# Designing an antibody against a Bacteroidota cupin 2 conserved barrel domain protein

Target sequence: MNITRLAFIVALAFTSQFAFSQTQKNNKMNLKDLHKDSIGVQTNMMFPATDGKVISLQIFKGSQLKEHITKVSALLICVKGNAVYEDEKGIKANLFSGDFVKIEPNVKHWVDGIEDSNLLLIK

Starting Fv, with heavy (HC) and light (LC) chains each numbered sequentially: VH: EVQLVESGGGLVQPDGSLRLSCAVSGYSLSSRIYLNWIRQTPGKGLEWVASVRRSSRKFYNPSVKGRITISRDGSKNTFYLQMNSLRAEDTAVYYCAKIATDLPGGALGVWGQGTLVTVSS VL: DIQLTQSPSSLSASVGDRVTITCRASKSVYLLEEDYLNWYQQKPGRAPKLLIYAASSLQSGVPSRFSGSGSGTHFTLTISSLQPEDFATYYCQQGRSDFETFGQGTKVEIK

Predicted starting complex, target first:
Amino acid sequence: MNITRLAFIVALAFTSQFAFSQTQKNNKMNLKDLHKDSIGVQTNMMFPATDGKVISLQIFKGSQLKEHITKVSALLICVKGNAVYEDEKGIKANLFSGDFVKIEPNVKHWVDGIEDSNLLLIK
Amino acid sequence: EVQLVESGGGLVQPDGSLRLSCAVSGYSLSSRIYLNWIRQTPGKGLEWVASVRRSSRKFYNPSVKGRITISRDGSKNTFYLQMNSLRAEDTAVYYCAKIATDLPGGALGVWGQGTLVTVSS
Amino acid sequence: DIQLTQSPSSLSASVGDRVTITCRASKSVYLLEEDYLNWYQQKPGRAPKLLIYAASSLQSGVPSRFSGSGSGTHFTLTISSLQPEDFATYYCQQGRSDFETFGQGTKVEIK
């Protein structure tokens, strides 16, 4: 079976909007189209969670998500593109589609866009 | 305590070149420093010029379009601003500034006292 | 590019006055649960000094009469009771984008 049918099934299972669906093409969204500004780093809240958040992160080629900490553990998943996670403990992770890294609490880190990248941050 | 000291300012003719230095003291690991060059024209506001950020990533104000290069000496706690093809509008006090450790948002917590660059007509 | 506009450009005030300065951003400076908006004080012949970071957090060693508020695109610096040493120029600055920017400054003068 081809990748197109597998991708369609996964996309339908991912969206929580099936109850509102009228045609499948009207309910589909792509992370690359979620962000409308021309600023090098942009975020959007995709849906609220009871005790956590899922954040869509777009980093353009050559942009940097500047160094900061998170107070809780987080998961950074590269959906598309190529980004590099680096932290003050010396971890350096080159992320391509499907790659992820766990972000340790209170550890200073930064993320570089090597190519235009769409990522999910789960915390 | 971290201190920043700029040097290398002075009088220069149009289309000339100048290299500014920012010496960092009080903290020995300059490779972990997010350094910025900020300039201020007489009687005008502050303008960000260039940054070197984590992973040696460099960012420039579009207004300096290929005329200015930020660099560092890996063996010393010194950062440089190489300025070429200087114009009257480049006349300013040039500051180097460091982000405050552990503060969000790239807030500039430590500043040098500045060095004056004058491009005479 | 995020442009910052301060208001007013200058003001005259007396010791003891409450002073309010605003900063408006052309695009939101909010990213990852923080407002990347900072405030600085500059006296003549001196380098800028950080007062407020992340919109509302007071920098260590800054008197509590200084406060910051706002989010997204609209921000305010307040001096609750102006002191003689507070006559200076005040700047806002955003650090969200790759290209940092400053407001044009607000000069606070003694009346």

All structures and outcomes are computed, not measured, with each effect drawn from comparing predicted interfaces.

## CDR3 loops and the light chain

Problem: What does the first trial, HC T101Q + LC G95E + LC D98N, do to the starting design?

Solution: Predicted affinity increases, and this becomes the parent sequence. In CDR-L3, Glu95 keeps glycine's backbone hydrogen bond to target Lys66 and adds a salt bridge, while Asn98 holds the target's Gln64 backbone but releases Ser63. In CDR-H3, Gln101 gains a backbone bond to target Lys108. The new charge pair plausibly helps, though no replacement is isolated.

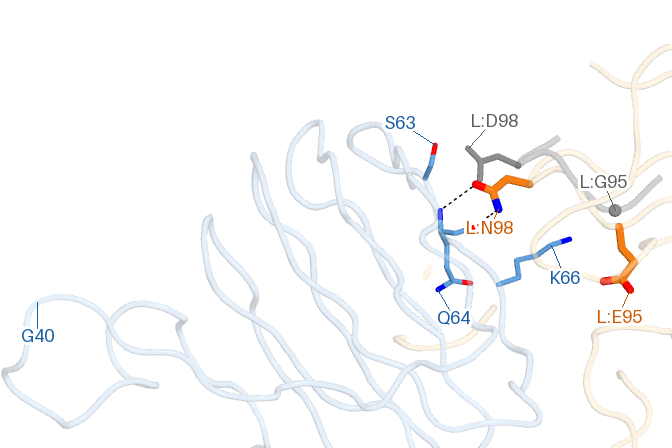
LC D98N and LC G95E by target Ser63, Gln64 and Lys66, with old side chains gray, new ones orange and target residues blue. The close-ups each come from a single predicted structure, whose polar contacts are dashed; the text follows the consensus of the predictions, so the two can differ.

Problem: How does HC A100G + LC L32A + LC S97E compare?

Solution: It scores far below the parent sequence. LC Leu32, in CDR-L1, nestles against target Ile55, Leu65 and His68, and alanine is probably too short to cover this largely hydrophobic patch. LC Glu97 loses serine's backbone bond to target Lys66. HC position 100 only grazes the target either way.

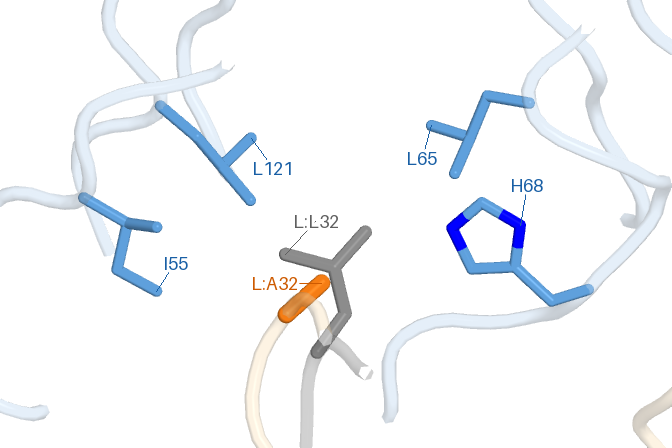
LC L32A by target Ile55, Leu65, His68 and Leu121.

## CDR-H2 and the target's strands

Problem: What follows from HC S55R + HC R57P?

Solution: The pair is computed to be unfavorable. HC Ser55 hydrogen bonds to target Glu86, Trp110 and Asp112, whereas arginine loses these bonds and approaches the like-charged target Lys92. HC Pro57 still touches Asp112 but cannot form arginine's salt bridge.

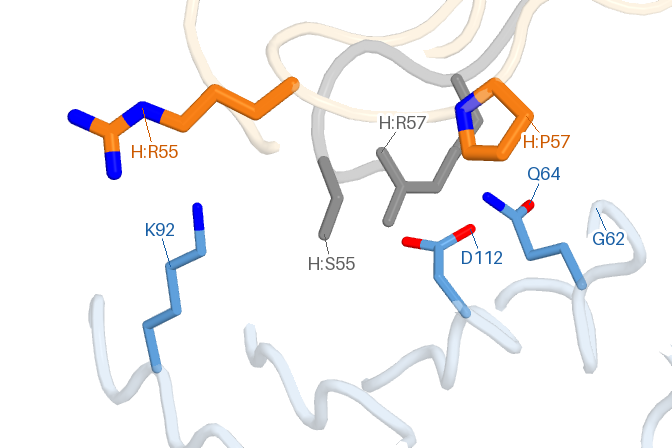
HC R57P and HC S55R by target Gly62, Gln64, Lys92 and Asp112, with the old binder laid onto the new pose.

Problem: And HC S55N + HC P104Y + LC N98M?

Solution: Predicted affinity decreases sharply. The replacements remove the HC Ser55 hydroxyl, the HC Pro104 ring resting on target Ile69, and the LC Asn98 amide beside target Gln64. No reliable binding arrangement emerges, so new contacts cannot explain the result.

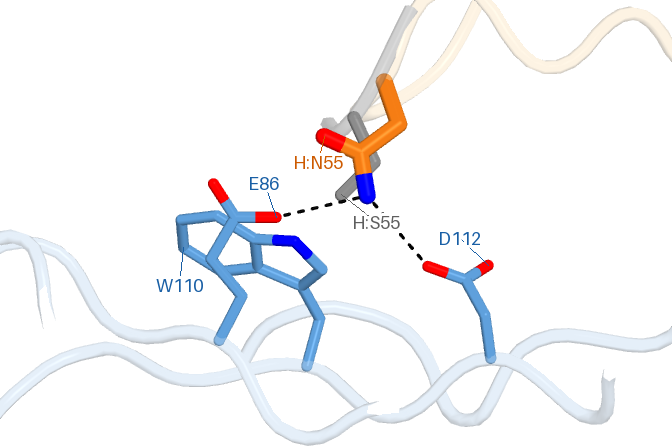
HC S55N by target Glu86, Trp110 and Asp112.

## Around target Lys53, Gln64 and Lys66

Problem: What happens with LC E33D + LC E95G?

Solution: The design scores below the parent sequence. In CDR-L1, the shorter Asp33 still pairs with target Lys53 and Lys123. LC Gly95 keeps the backbone bond to target Lys66 but forfeits the salt bridge, a likelier source of the loss. HC Pro104 also leaves target Ile69.

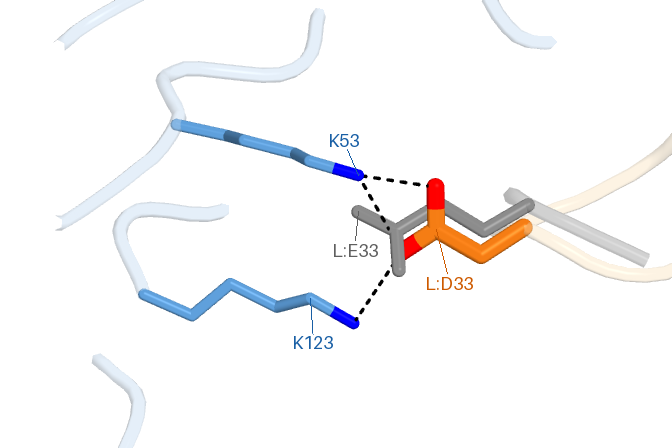
LC E33D by target Lys53 and Lys123, with the old binder laid onto the new pose.

Problem: How does HC F59P + LC S97K fare?

Solution: Predicted affinity decreases. The ring of HC Phe59, in CDR-H2, lies against target Gln64, while proline makes no lasting contact. LC Lys97 loses the backbone bond to target Lys66, as glutamate did, suggesting that small serine fits better than a long side chain of either charge.

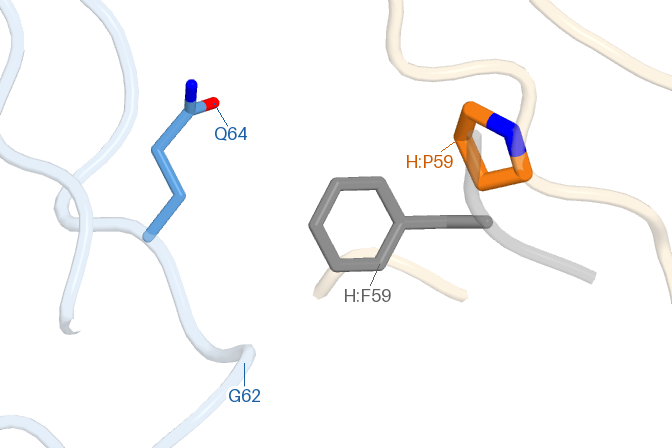
HC F59P by target Gly62 and Gln64.

Problem: What is the effect of HC S55E + LC N98Y?

Solution: It is computed to be unfavorable. HC Glu55 loses serine's hydrogen bonds, perhaps being too long and too acidic beside target Glu86 and Asp112. LC Tyr98 trades its bond to the target's Gln64 backbone for packing on Gln64, Lys66 and Glu67 and a bond to Glu67. The binder shifts, and the new contacts apparently do not compensate.

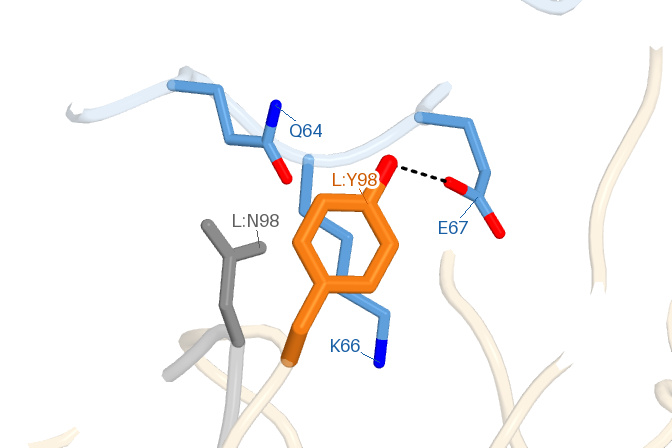
LC N98Y by target Gln64, Lys66 and Glu67, with the old binder laid onto the new pose.

## Around the target's Lys66 to Ile69 loop

Problem: Where does HC Y34N + LC E33D rank?

Solution: It scores above the parent sequence and takes its place. In CDR-H1, Tyr34 had no stable contact in the parent sequence, and Asn34 only brushes target Glu67. LC Asp33 preserves the salt bridges to target Lys53 and Lys123. HC Arg53 and Ser55 now bond to target Gln64, while Ser55 releases Glu86 and Trp110. Removing a bulky ring may let neighbors resettle, but the contacts offer no clear explanation.

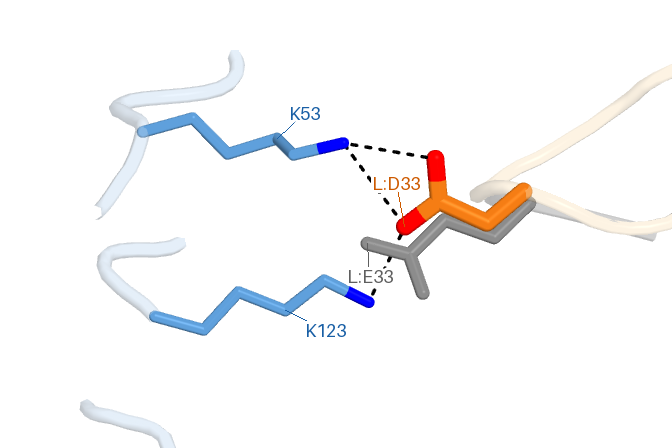
LC E33D by target Lys53 and Lys123.

Problem: What comes of HC Q101T + LC E100P?

Solution: Predicted affinity decreases. HC position 101 only skims target Lys108 with either side chain. In CDR-L3, Pro100 gives up glutamate's salt bridge to target Lys66. This may be the main cost, even though LC Glu95 pairs with that lysine in the new model.

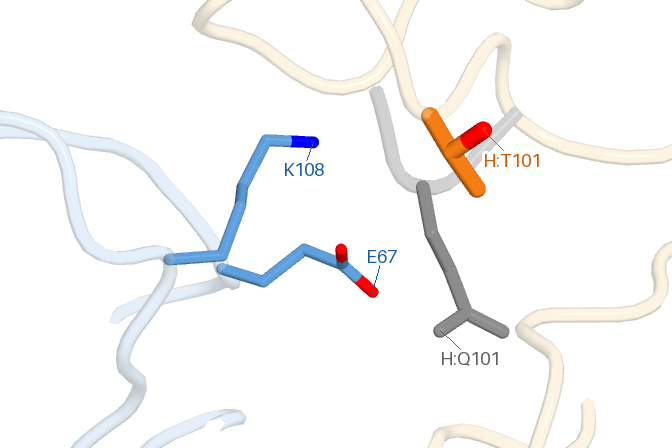
HC Q101T by target Glu67 and Lys108.

Problem: How about HC P104N + LC N98Y?

Solution: The pair scores far below the parent sequence. HC Asn104 still touches target Ile69 and bonds to its backbone, as proline did, but may brace CDR-H3 less well. LC Tyr98 again loses the bond to the target's Gln64 backbone, and LC Ser97 lets go of target Lys66.

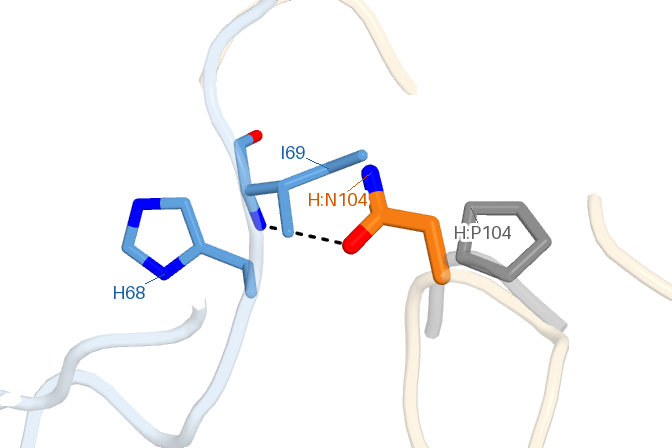
HC P104N by target His68 and Ile69, with the old binder laid onto the new pose.

## From target Gly62 to Glu67

Problem: What does HC R57M + HC I99E change?

Solution: The pair is computed to be favorable and joins the parent sequence. HC Met57 exchanges arginine's salt bridge to target Asp112 and bond to the Gly62 backbone for packing across Gly62, Ser63 and Asp112. In CDR-H3, Glu99 replaces isoleucine's packing on target Glu67 with a nearby like charge, normally a liability. Methionine's fit, or new bonds from HC Asn34 to Glu67 and HC Ser55 to Asp112, may outweigh this.

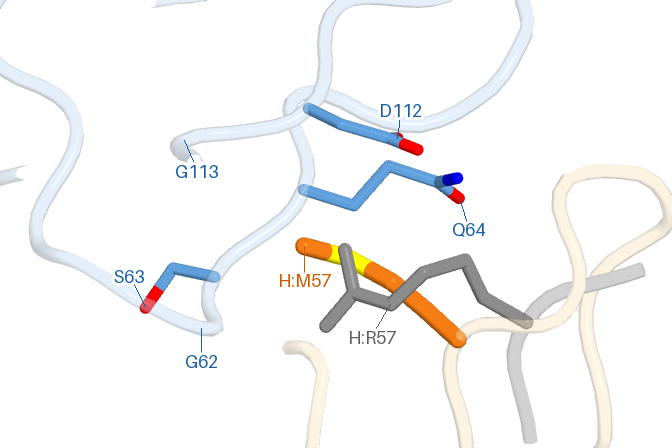
HC R57M by target Gly62, Ser63, Gln64, Asp112 and Gly113.

Problem: What if LC E95G + LC N98D restores these starting residues?

Solution: Predicted affinity decreases. LC Gly95 again lacks the salt bridge to target Lys66, and LC Asp98 turns from the target's Gln64 backbone to Ser63. Both trials restoring Gly95 lose ground, which supports an acid here, although neither tests it alone.

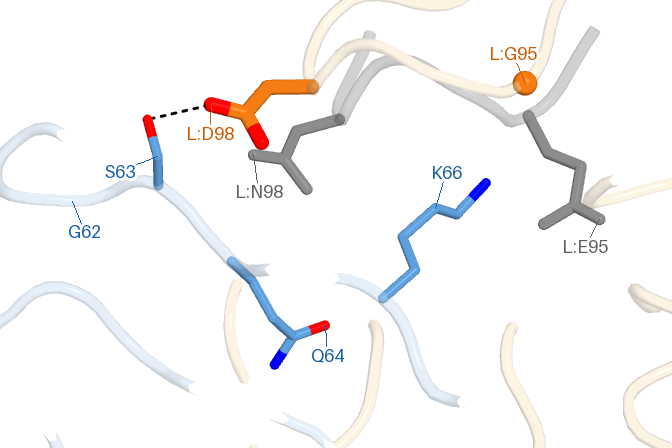
LC N98D and LC E95G by target Gly62, Ser63, Gln64 and Lys66.

Problem: How does HC G105R + LC E100H perform?

Solution: It scores below the parent sequence. In CDR-H3, Arg105 merely grazes target Glu67, as glycine did, forming no salt bridge. LC His100 reduces the salt bridge with target Lys66 to a hydrogen bond. Like the proline trial, this suggests that the negative charge matters.

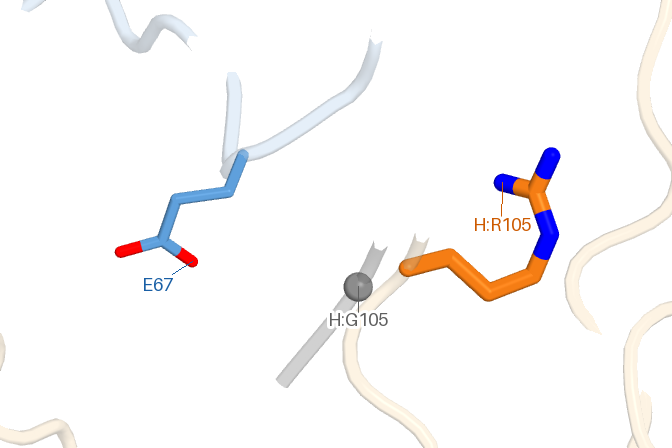
HC G105R by target Glu67.

## Heavy-chain packing contacts

Problem: What results from HC R32H + HC P104Y?

Solution: The combination is computed to be unfavorable. In CDR-H1, the shorter, mostly neutral His32 loses arginine's salt bridge to target Glu86. HC Tyr104 spreads over target Glu67, His68 and Ile69 but loses proline's backbone bond to His68, so broader contact need not mean a better fit.

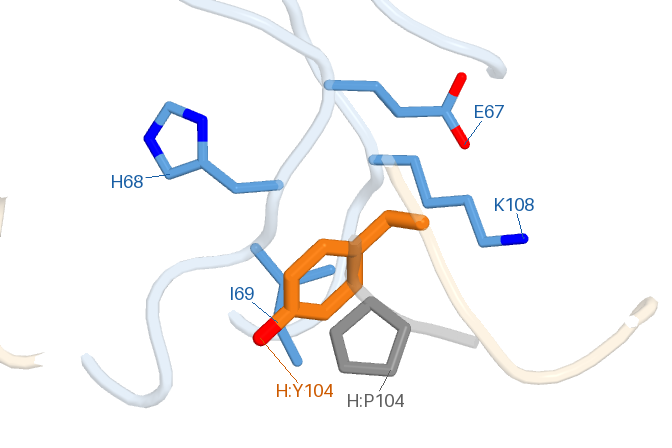
HC P104Y by target Glu67, His68, Ile69 and Lys108.

Problem: What does HC F59L + HC G106T + LC L31Y yield?

Solution: Predicted affinity decreases. HC Leu59 loses phenylalanine's packing on target Ser63 and Gln64, hinting, as proline did, that the aromatic ring is useful. HC Thr106 in CDR-H3 gains packing on target Lys66 and Glu67, and LC Tyr31 in CDR-L1 on target Leu65, but LC Glu95 loses its salt bridge.

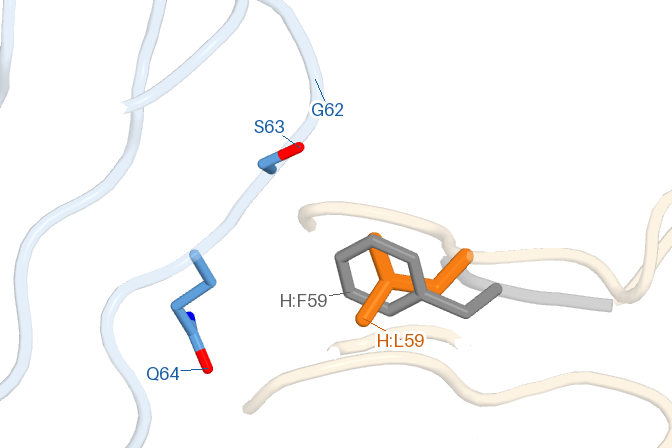
HC F59L by target Gly62, Ser63 and Gln64.

## What the target wants from a binder

The best design carries HC Y34N + HC R57M + HC I99E + HC T101Q + LC E33D + LC G95E + LC D98N. It scores far above the start, with a moderately confident predicted interface.

Its sequence: VH: EVQLVESGGGLVQPDGSLRLSCAVSGYSLSSRINLNWIRQTPGKGLEWVASVRRSSMKFYNPSVKGRITISRDGSKNTFYLQMNSLRAEDTAVYYCAKEAQDLPGGALGVWGQGTLVTVSS VL: DIQLTQSPSSLSASVGDRVTITCRASKSVYLLDEDYLNWYQQKPGRAPKLLIYAASSLQSGVPSRFSGSGSGTHFTLTISSLQPEDFATYYCQQERSNFETFGQGTKVEIK

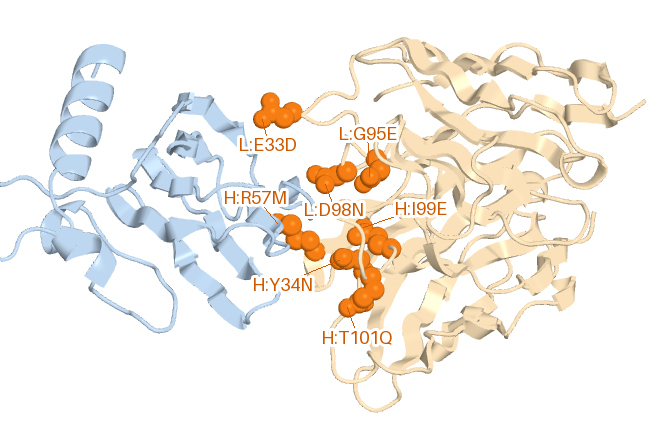
The final complex, with the target pale blue, the binder pale orange and side chains that differ from the start as orange spheres.

Because replacements came in groups, single-position preferences are inferences. The predictions favor acids facing the target's lysines: LC Glu95 and Glu100 at Lys66, and LC Asp33 or glutamate at Lys53 and Lys123. Conversely, HC Arg32 and Arg54 meet target Glu86, Glu67 and Glu88.

For packing, they favor LC Leu32 on the target's Ile55 and Leu65 patch, HC Met57 and aromatic Phe59 along target Gly62 to Gln64, and HC Pro104 on target Ile69. Compact polar residues suit the hydrogen-bonding sites: HC Asn34 at target Glu67, HC Ser55 at Gln64 and Asp112, LC Ser97 at Lys66, and LC Asn98 at the Gln64 backbone.

They argue against removing the acids around target Lys66, shrinking LC Leu32 or HC Phe59, replacing HC Pro104, or enlarging HC Ser55, LC Ser97 or LC Asn98.